# A nanobody against a bacterial GCN5 family acetyltransferase

The starting design is a 124-residue nanobody that lays its CDR3 along a strand of a bacterial GCN5 family acetyltransferase, while CDR1 and CDR2 meet a neighbouring loop and helices. All structures and binding outcomes here are computed, not measured.

Target sequence: MDWARLKTELGADNFDNGRTPEQYQRSFAASYSVCFALDGERIIGKARALSDGVCNAYIVDVWTQSDYRRQGIASSLVKQILADLQGQHVCLFTDDQQTFYHRLGFEEETTGMSQVIGQWLEKA

Starting nanobody: EVQVVESGGGLVQPGGSLRLSCAASGFSFNEIPTTIAWYRQAPGNQHERVAIITDDGIIDYRDSVKGRFTISRDNAKNTGYLQMNSLKSEDTAVYYCATILLIPRGHIHIPTYWGQGTQVTVSS

Predicted structure:
């Protein structure tokens, strides 16, 4: 994977969150399951999951390039990730995509808790 | 060779109806998860997405056509449809069918095949 190119594609779509290419590489390399969507050689979508491989998983980094949205690509990415997570309890957070995730079998949870420890990305 | 052919365009008065067909060959909707999308382009304008139906039946419409247009598909006939009711002069355009194949081969590959277009003209 060309991580600098991924960062450039995310930036051009206003979805780069400040990770360096090396930080993108490290976070994806640490993931239990990773899936990209490709139009030829162009990266136009991504998703990843963290998991213990046994009982609990967390989906993050779901993205589809804005010009490719609402074509079933995000659904296909997440379904591919979920196929790797059979038998596990899978969680995620979403600001405004609840209908999309309901169609994939997720139920809303109102008791989620989160905290950023220190400053985000300030260990590497 | 993959081919996509639109048909059903024509001249109609405001308030009239047309049904567009999108016949695909060279692959099967039953073998490859496929999203069918209809786009249109009026002279001097950019392509705009009108309606989309995913392999698992998720449908989305452009706001300007909601309630007037209905997208559907018949996988046995390898054909998609766009029923257009209550047509307005602003619906005048060349209508294009796109088939987006969602091929899981390690990652998700999304080759898209376009038809040549069918003219829809709404004129009093």
């Amino acid at each position: 994977m060309d991580w600098a190119r991924l960062k450039t594609e995310l930036g051009a779509d206003n979805f780069d969150n400040g990770r360096t290419p090396e930080q993108y590489q490290r976070s994806f390399a640490a993931s239990y399951s990773v899936c990209f969507a490709l139009d030829g050689e162009r990266i136009i979508g991504k998703a990843r999951a963290l998991s213990d491989g046994v009982c609990n998983a967390y989906i993050v980094d779901v993205w589809t390039q804005s010009d490719y949205r609402r074509q079933g690509i995000a659904s296909s990415l997440v379904k591919q990730i979920l196929a790797d997570l059979q038998g596990q309890h899978v969680c995620l957070f979403t600001d405004d995509q609840q209908t999309f995730y309901h169609r994939l079998g997720f139920e809303e949870e109102t008791t989620g808790m989160s905290q950023v420890i220190g400053q985000w990305l300030e260990k590497a | 060779e993959v081919q996509v052919v639109e048909s059903g365009g024509g001249l109609v008065q405001p308030g009239g109806s047309l049904r567009l067909s999108c016949a695909a060959s060279g692959f099967s909707f039953n073998e490859i998860p496929t999203t069918i999308a209809w786009y249109r382009q009026a002279p001097g304008n950019q392509h705009e997405r009108v309606a989309i139906i995913t392999d698992d039946g998720i449908i989305d419409y452009r706001d300007s056509v909601k309630g007037r247009f209905t997208i559907s598909r018949d996988n046995a006939k390898n054909t998609g449809y766009l029923q257009m009711n209550s047509l307005k002069s602003e619906d005048t355009a060349v209508y294009y069918c796109a088939t987006i194949l969602l091929i899981p081969r390690g990652h998700i590959h999304i080759p898209t095949y376009w038809g040549q277009g069918t003219q829809v003209t709404v004129s009093s």

Numbering is sequential along each chain and follows no antibody scheme. In CDR3, His107, Ile108 and Ile110 hydrogen bond to the target's backbone at Phe36 and Leu38. The binder's Thr35, Ile52, Thr54 and Ile100 surround Gln71 of the target loop, while its Asp56 and Asp60 form salt bridges with target Lys79 and Arg70, respectively.

## The strand pairing and the adjacent loop

The first mutant changes Arg105 to Leu and Ile110 to Met, both in CDR3. For binding to the target, the pair is predicted to be detrimental. Arg105 has no stable partner, whereas Ile110 nestles against target Asp39, Ile44, Tyr68 and Ile73. Flexible methionine may fill that space less well than branched isoleucine, but the mutant cannot be placed reliably, so its contacts are unknown.

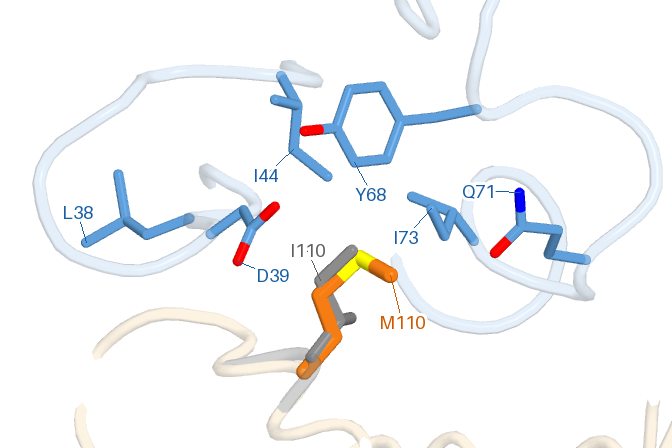
Ile110 to Met, with the old side chain gray, the new one orange and target residues including Leu38, Ile44 and Ile73 blue. Only one of the repeated predictions is pictured each time, with dashes for its possible hydrogen bonds; only those that persist from model to model count as bonds in the text.

Next come Thr35 to Asn in CDR1 and His107 to Phe in CDR3. The predicted binding verdict: much worsened. Both original residues combine packing with a hydrogen bond to the target's backbone, Thr35 at Gln71 and His107 at Phe36. Phenylalanine lacks histidine's polar nitrogens, and asparagine has a different reach from threonine. Either bond could suffer, though no dependable pose emerges to confirm it.

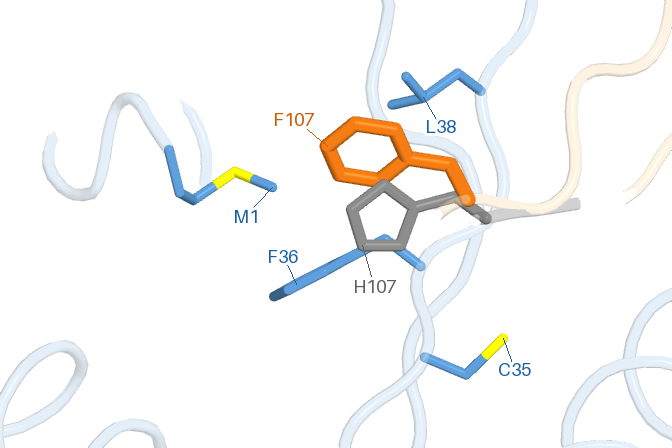
His107 to Phe beside target Cys35, Phe36 and Leu38.

With the current lead, still the starting design, as the baseline, Pro104 to Asn plus Ile110 to Arg lowers predicted affinity. Pro104 in CDR3 only grazes target Gln80, so suspicion falls on putting a long, charged arginine into the largely hydrophobic site of Ile110. How this mutant would sit is unclear.

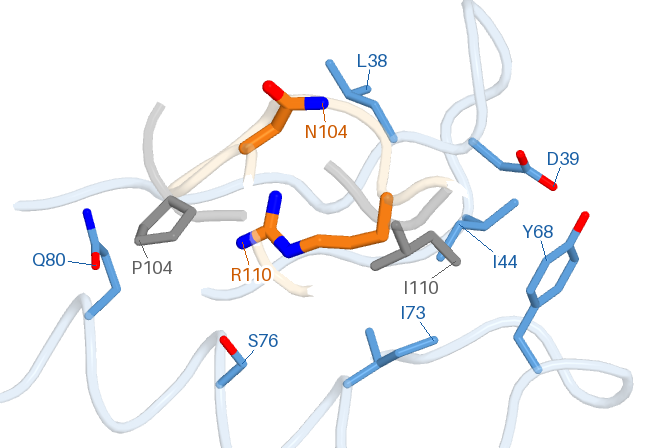
Ile110 to Arg and Pro104 to Asn, overlaid on the lead's pose near target Ile44, Ile73 and Gln80.

With Asp60 to Ile in CDR2 and Ile110 to Tyr, the modelled interaction loses a great deal of strength against the current lead. Isoleucine cannot keep the salt bridge to target Arg70, and tyrosine may be too bulky beside target Ile44 and Ile73. Without a trustworthy complex, both remain plausible causes.

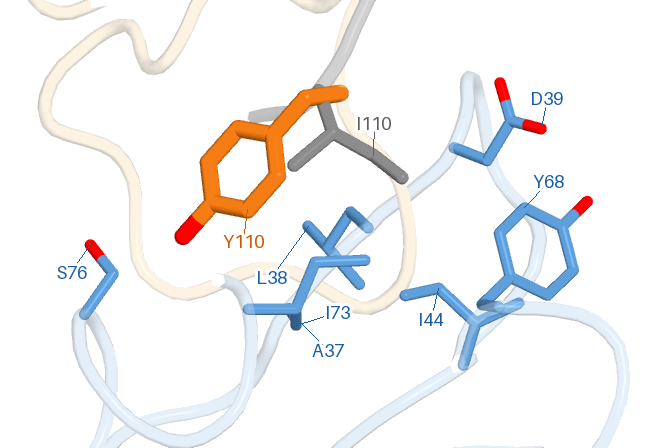
Ile110 to Tyr, overlaid on the lead's pose among target Asp39, Ile44, Tyr68 and Ile73.

## CDR2 beside target Arg103, and the middle of CDR3

Ile58 to Glu in CDR2 with Gly106 to Val in CDR3 appears to impair predicted binding. Ile58 rests against target Arg103, and Gly106 just brushes target Gln80. Glutamate next to arginine sounds attractive, but arginine also has a hydrocarbon stem that may prefer a nonpolar neighbour. Alternatively, valine may restrict a bend that glycine allows. The mutant's position is too uncertain to tell.

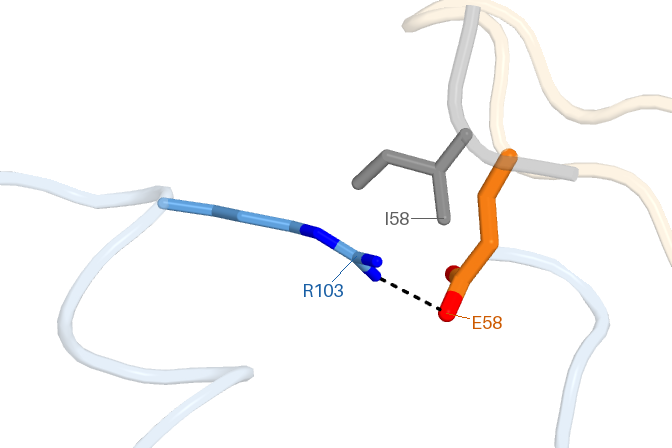
Ile58 to Glu beside target Arg103.

Changing both Ile58 and His109 to Trp is computed to be detrimental to binding. In the lead, Ile58 touches target Arg103, and His109 lies against Leu38 of the target strand. The large indole rings may be hard to accommodate, although no convincing arrangement is found that would show a clash.

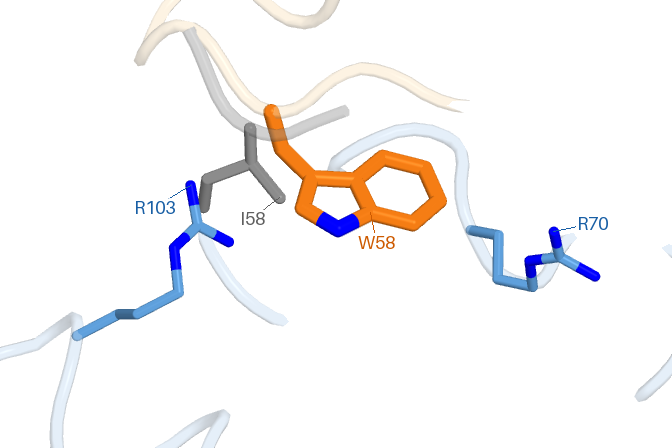
Ile58 to Trp with target Arg70 and Arg103.

For Gly106 to Tyr and Ile108 to Val, the predicted verdict is sharply worsened binding. Ile108 pairs its backbone with target Phe36 and Leu38 and packs against Cys35, Ala37, Ser76 and Gln80, spanning strand and helix. Valine might underfill that site, while tyrosine could distort the loop leading into it. The mutant has no well-defined placement, and neither mutation can be blamed alone.

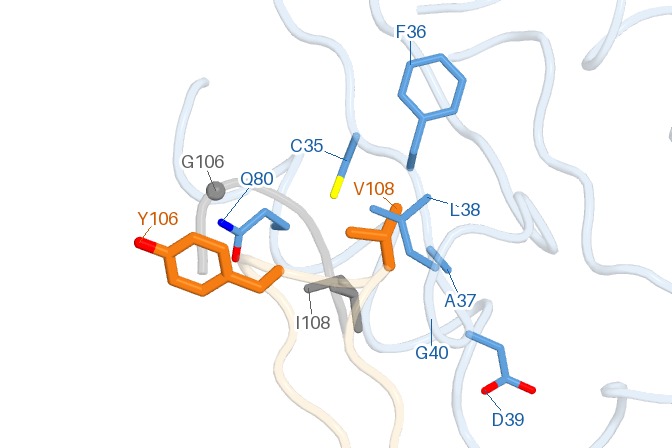
Ile108 to Val and Gly106 to Tyr, superimposed on the lead's pose near target Cys35, Ala37 and Gln80.

Relative to the current lead, His107 to Ile with Ile108 to Tyr greatly lowers expected affinity. An isoleucine side chain cannot make histidine's hydrogen bond to target Phe36, and tyrosine may crowd the space between strand and helix. This is inferred from the lead's contacts, since the mutant's are unresolved.

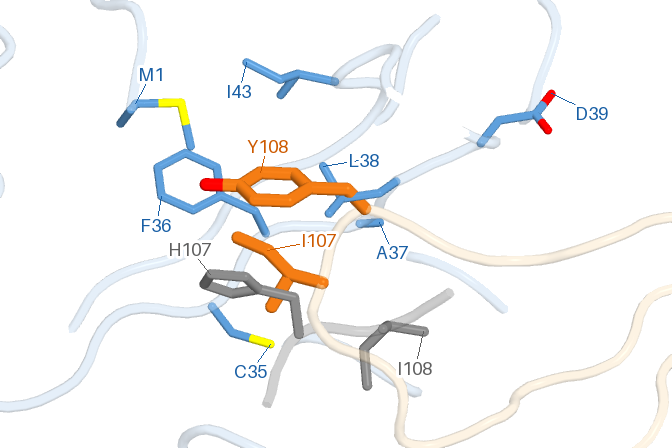
Ile108 to Tyr and His107 to Ile, superimposed on the lead's pose along target Cys35 to Asp39.

## The target loop at Arg70 and Gln71

The interaction made by the mutant with Thr35 to Ser and Ile52 to Asn is predicted to lose strength against the current lead. Thr35 and CDR2's Ile52 both press on target Gln71. Serine keeps the hydroxyl but drops a methyl group, and asparagine makes a nonpolar position polar. Looser packing is a reasonable guess, with no reliable structure to check it against.

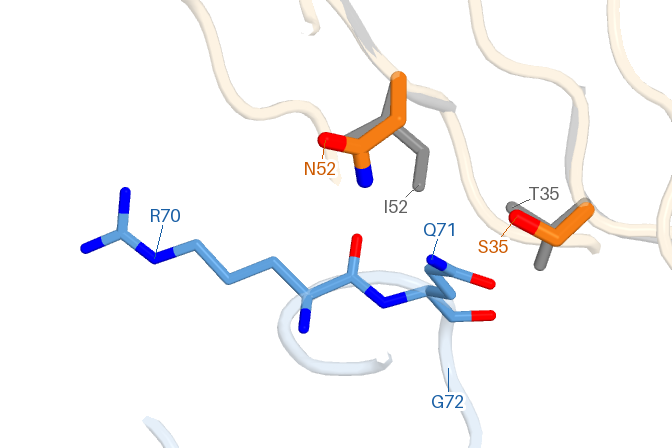
Ile52 to Asn and Thr35 to Ser, laid over the lead's pose at target Arg70, Gln71 and Gly72.

Asp60 to Tyr with Gly106 to Trp appears to impair modelled binding severely. The negative charge facing target Arg70 disappears, and the glycine near target Gln80 gives way to the largest side chain. Either could matter, and the mutant's binding mode stays undetermined.

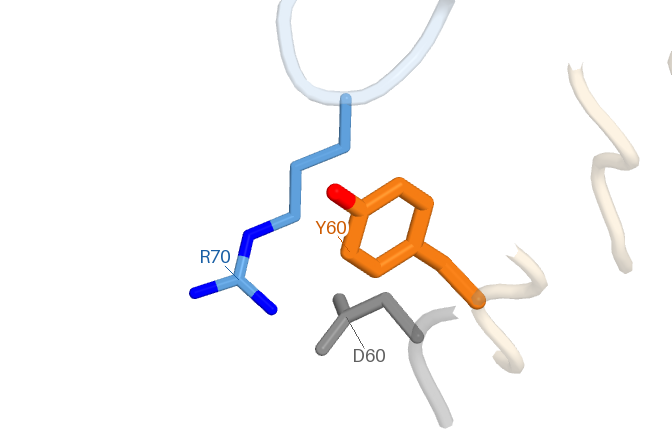
Asp60 to Tyr beside target Arg70.

## The helices carrying target Gln80 and Arg103

For binding to the target, Ile58 to Val with Pro104 to Tyr is predicted to be strongly beneficial. Val58 keeps the contact with target Arg103. Where proline hardly reaches target Gln80, Tyr104 packs against both Gln80 and Cys35, although the binder's His107 loses its hydrogen bond to target Phe36. The added aromatic surface is a likely contributor, but valine may help too. This mutant becomes the current lead, and both mutations carry forward.

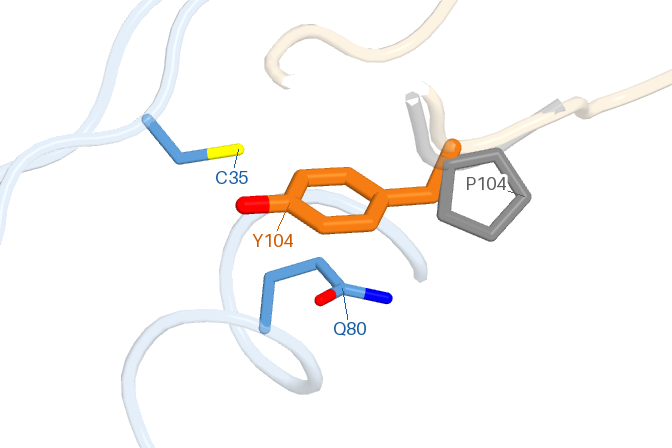
Pro104 to Tyr with target Cys35 and Gln80.

Against that new baseline, Ile100 to Leu with Tyr104 to Arg, both in CDR3, lowers computed affinity by a wide margin. Leu100 still contacts target Gln71. Arg104 touches target Gln80 and even hydrogen bonds to it, but the packing against Cys35 is gone. A flexible, charged chain may be a poor substitute for the ring, though leucine's different shape could also cost something. The lead is unchanged.

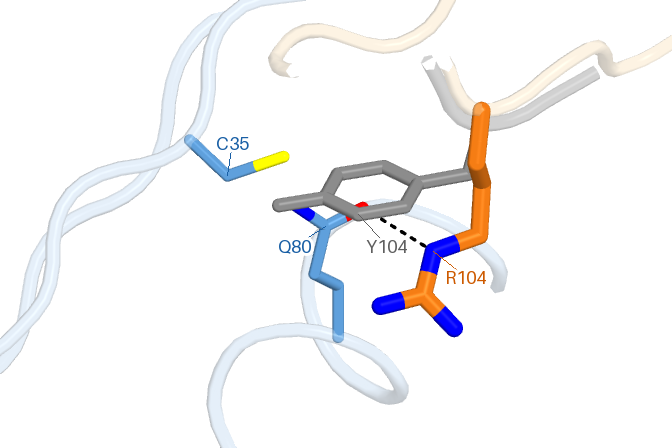
Tyr104 to Arg with target Cys35 and Gln80.

With Gly57 to Asp in CDR2 and Pro111 to Glu in CDR3, the predicted interaction gains strength over the current lead. Neither original residue has a steady target contact; Asp57 only skims target Arg103, and Glu111 finds no lasting partner. Elsewhere, His107 regains its hydrogen bond to target Phe36, while the binder's Leu102, His107 and Ile108 lose packing with target Ile73, Leu38 and Leu77, respectively. These contacts do not clearly explain the gain, though longer-range attraction or altered loop shape might. Both mutations join the lead.

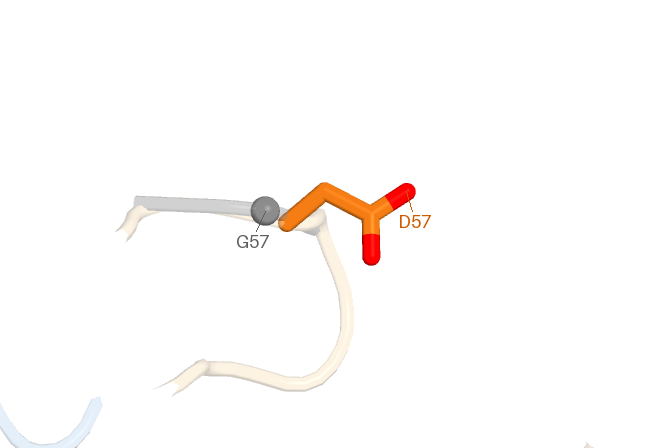
Gly57 to Asp, with no target residue near enough to be drawn.

## The side chains around target Gln71

For Ile52 to Trp and Asp57 to Glu, the computed binding verdict is worsened. Trp52 trades isoleucine's contact with target Gln71 for packing on Arg70 and a hydrogen bond to its backbone. Glu57 loses the light touch on target Arg103, while Leu102 recovers its contact with target Ile73. The new contacts apparently do not make up for the old ones, and neither mutation is kept.

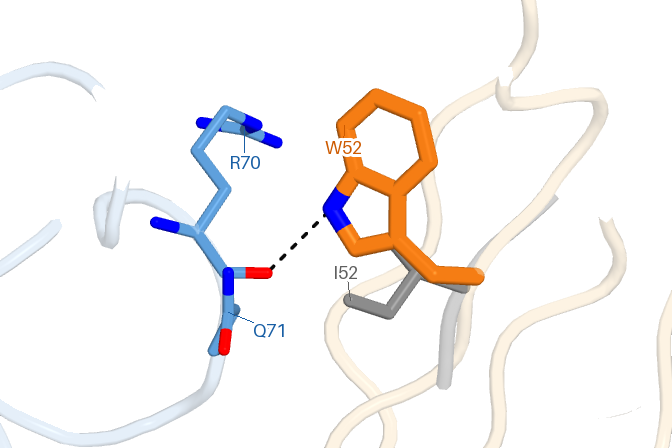
Ile52 to Trp beside target Arg70 and Gln71.

Compared with the current lead, Thr35 to Phe plus Ile100 to Thr lowers predicted affinity. Phe35 lies against target Gln71 and Gly72 but cannot make threonine's hydrogen bond, and the smaller Thr100 lets go of Gln71. The binder's Thr54 also loses target Gln71 and Gly72, and Asp56 its hydrogen bond to target Ser75. Binder Arg49 gains a hydrogen bond to the target's Arg70 backbone and Ile108 regains target Leu77, which seems too little compensation. The lead stays.

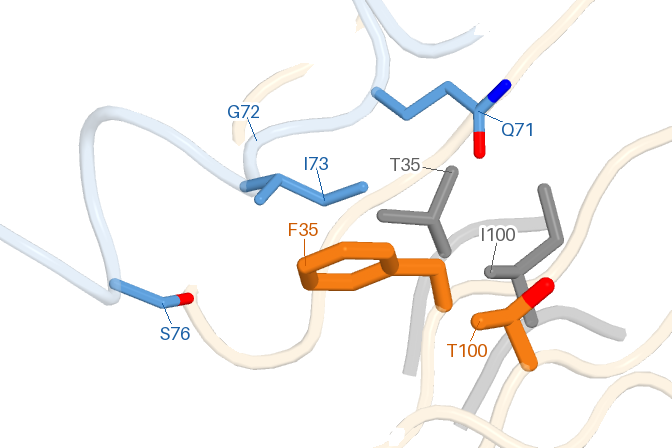
Thr35 to Phe and Ile100 to Thr near target Gln71, Gly72 and Ile73.

## The whole interface

The best design carries Gly57 to Asp, Ile58 to Val, Pro104 to Tyr and Pro111 to Glu. It is predicted to bind far better than the start, with moderate confidence in the modelled interface.

Final nanobody: EVQVVESGGGLVQPGGSLRLSCAASGFSFNEIPTTIAWYRQAPGNQHERVAIITDDDVIDYRDSVKGRFTISRDNAKNTGYLQMNSLKSEDTAVYYCATILLIYRGHIHIETYWGQGTQVTVSS

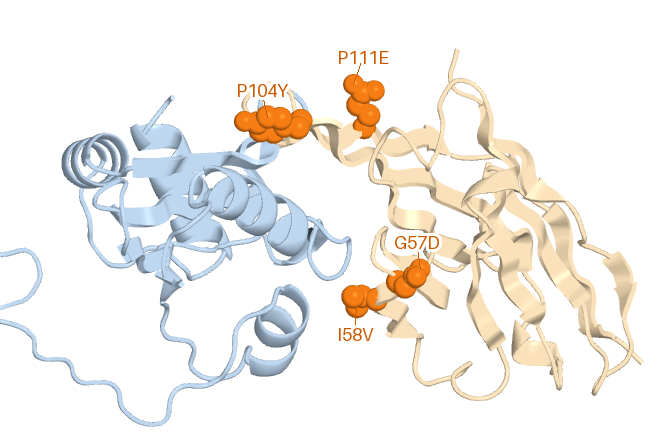
The final complex, with the target pale blue, the binder pale orange and the side chains changed from the start as orange spheres.

Every mutant pairs two mutations, so preferences at single positions are inferences. Along the target strand, the predictions favor a backbone-paired CDR3 with hydrogen-bonding His107, His109 against target Leu38, and branched, hydrophobic Ile108 and Ile110. Just before that stretch, they favor a flexible Gly106 and an aromatic Tyr104 against target Gln80.

Around target Gln71, they favor the small, hydrogen-bonding Thr35 alongside aliphatic Ile52 and Ile100. The target's basic residues are met by acidic Asp60 at Arg70, Asp56 at Lys79 and a compact, nonpolar Val58 at Arg103. The binder's Asp57 and Glu111 are favored together despite little direct contact.

The changes to avoid, on these predictions, are removing the charge at binder position 60, replacing the isoleucines at 108 and 110, adding bulk at 58 or 106, and disturbing the close fit around target Gln71.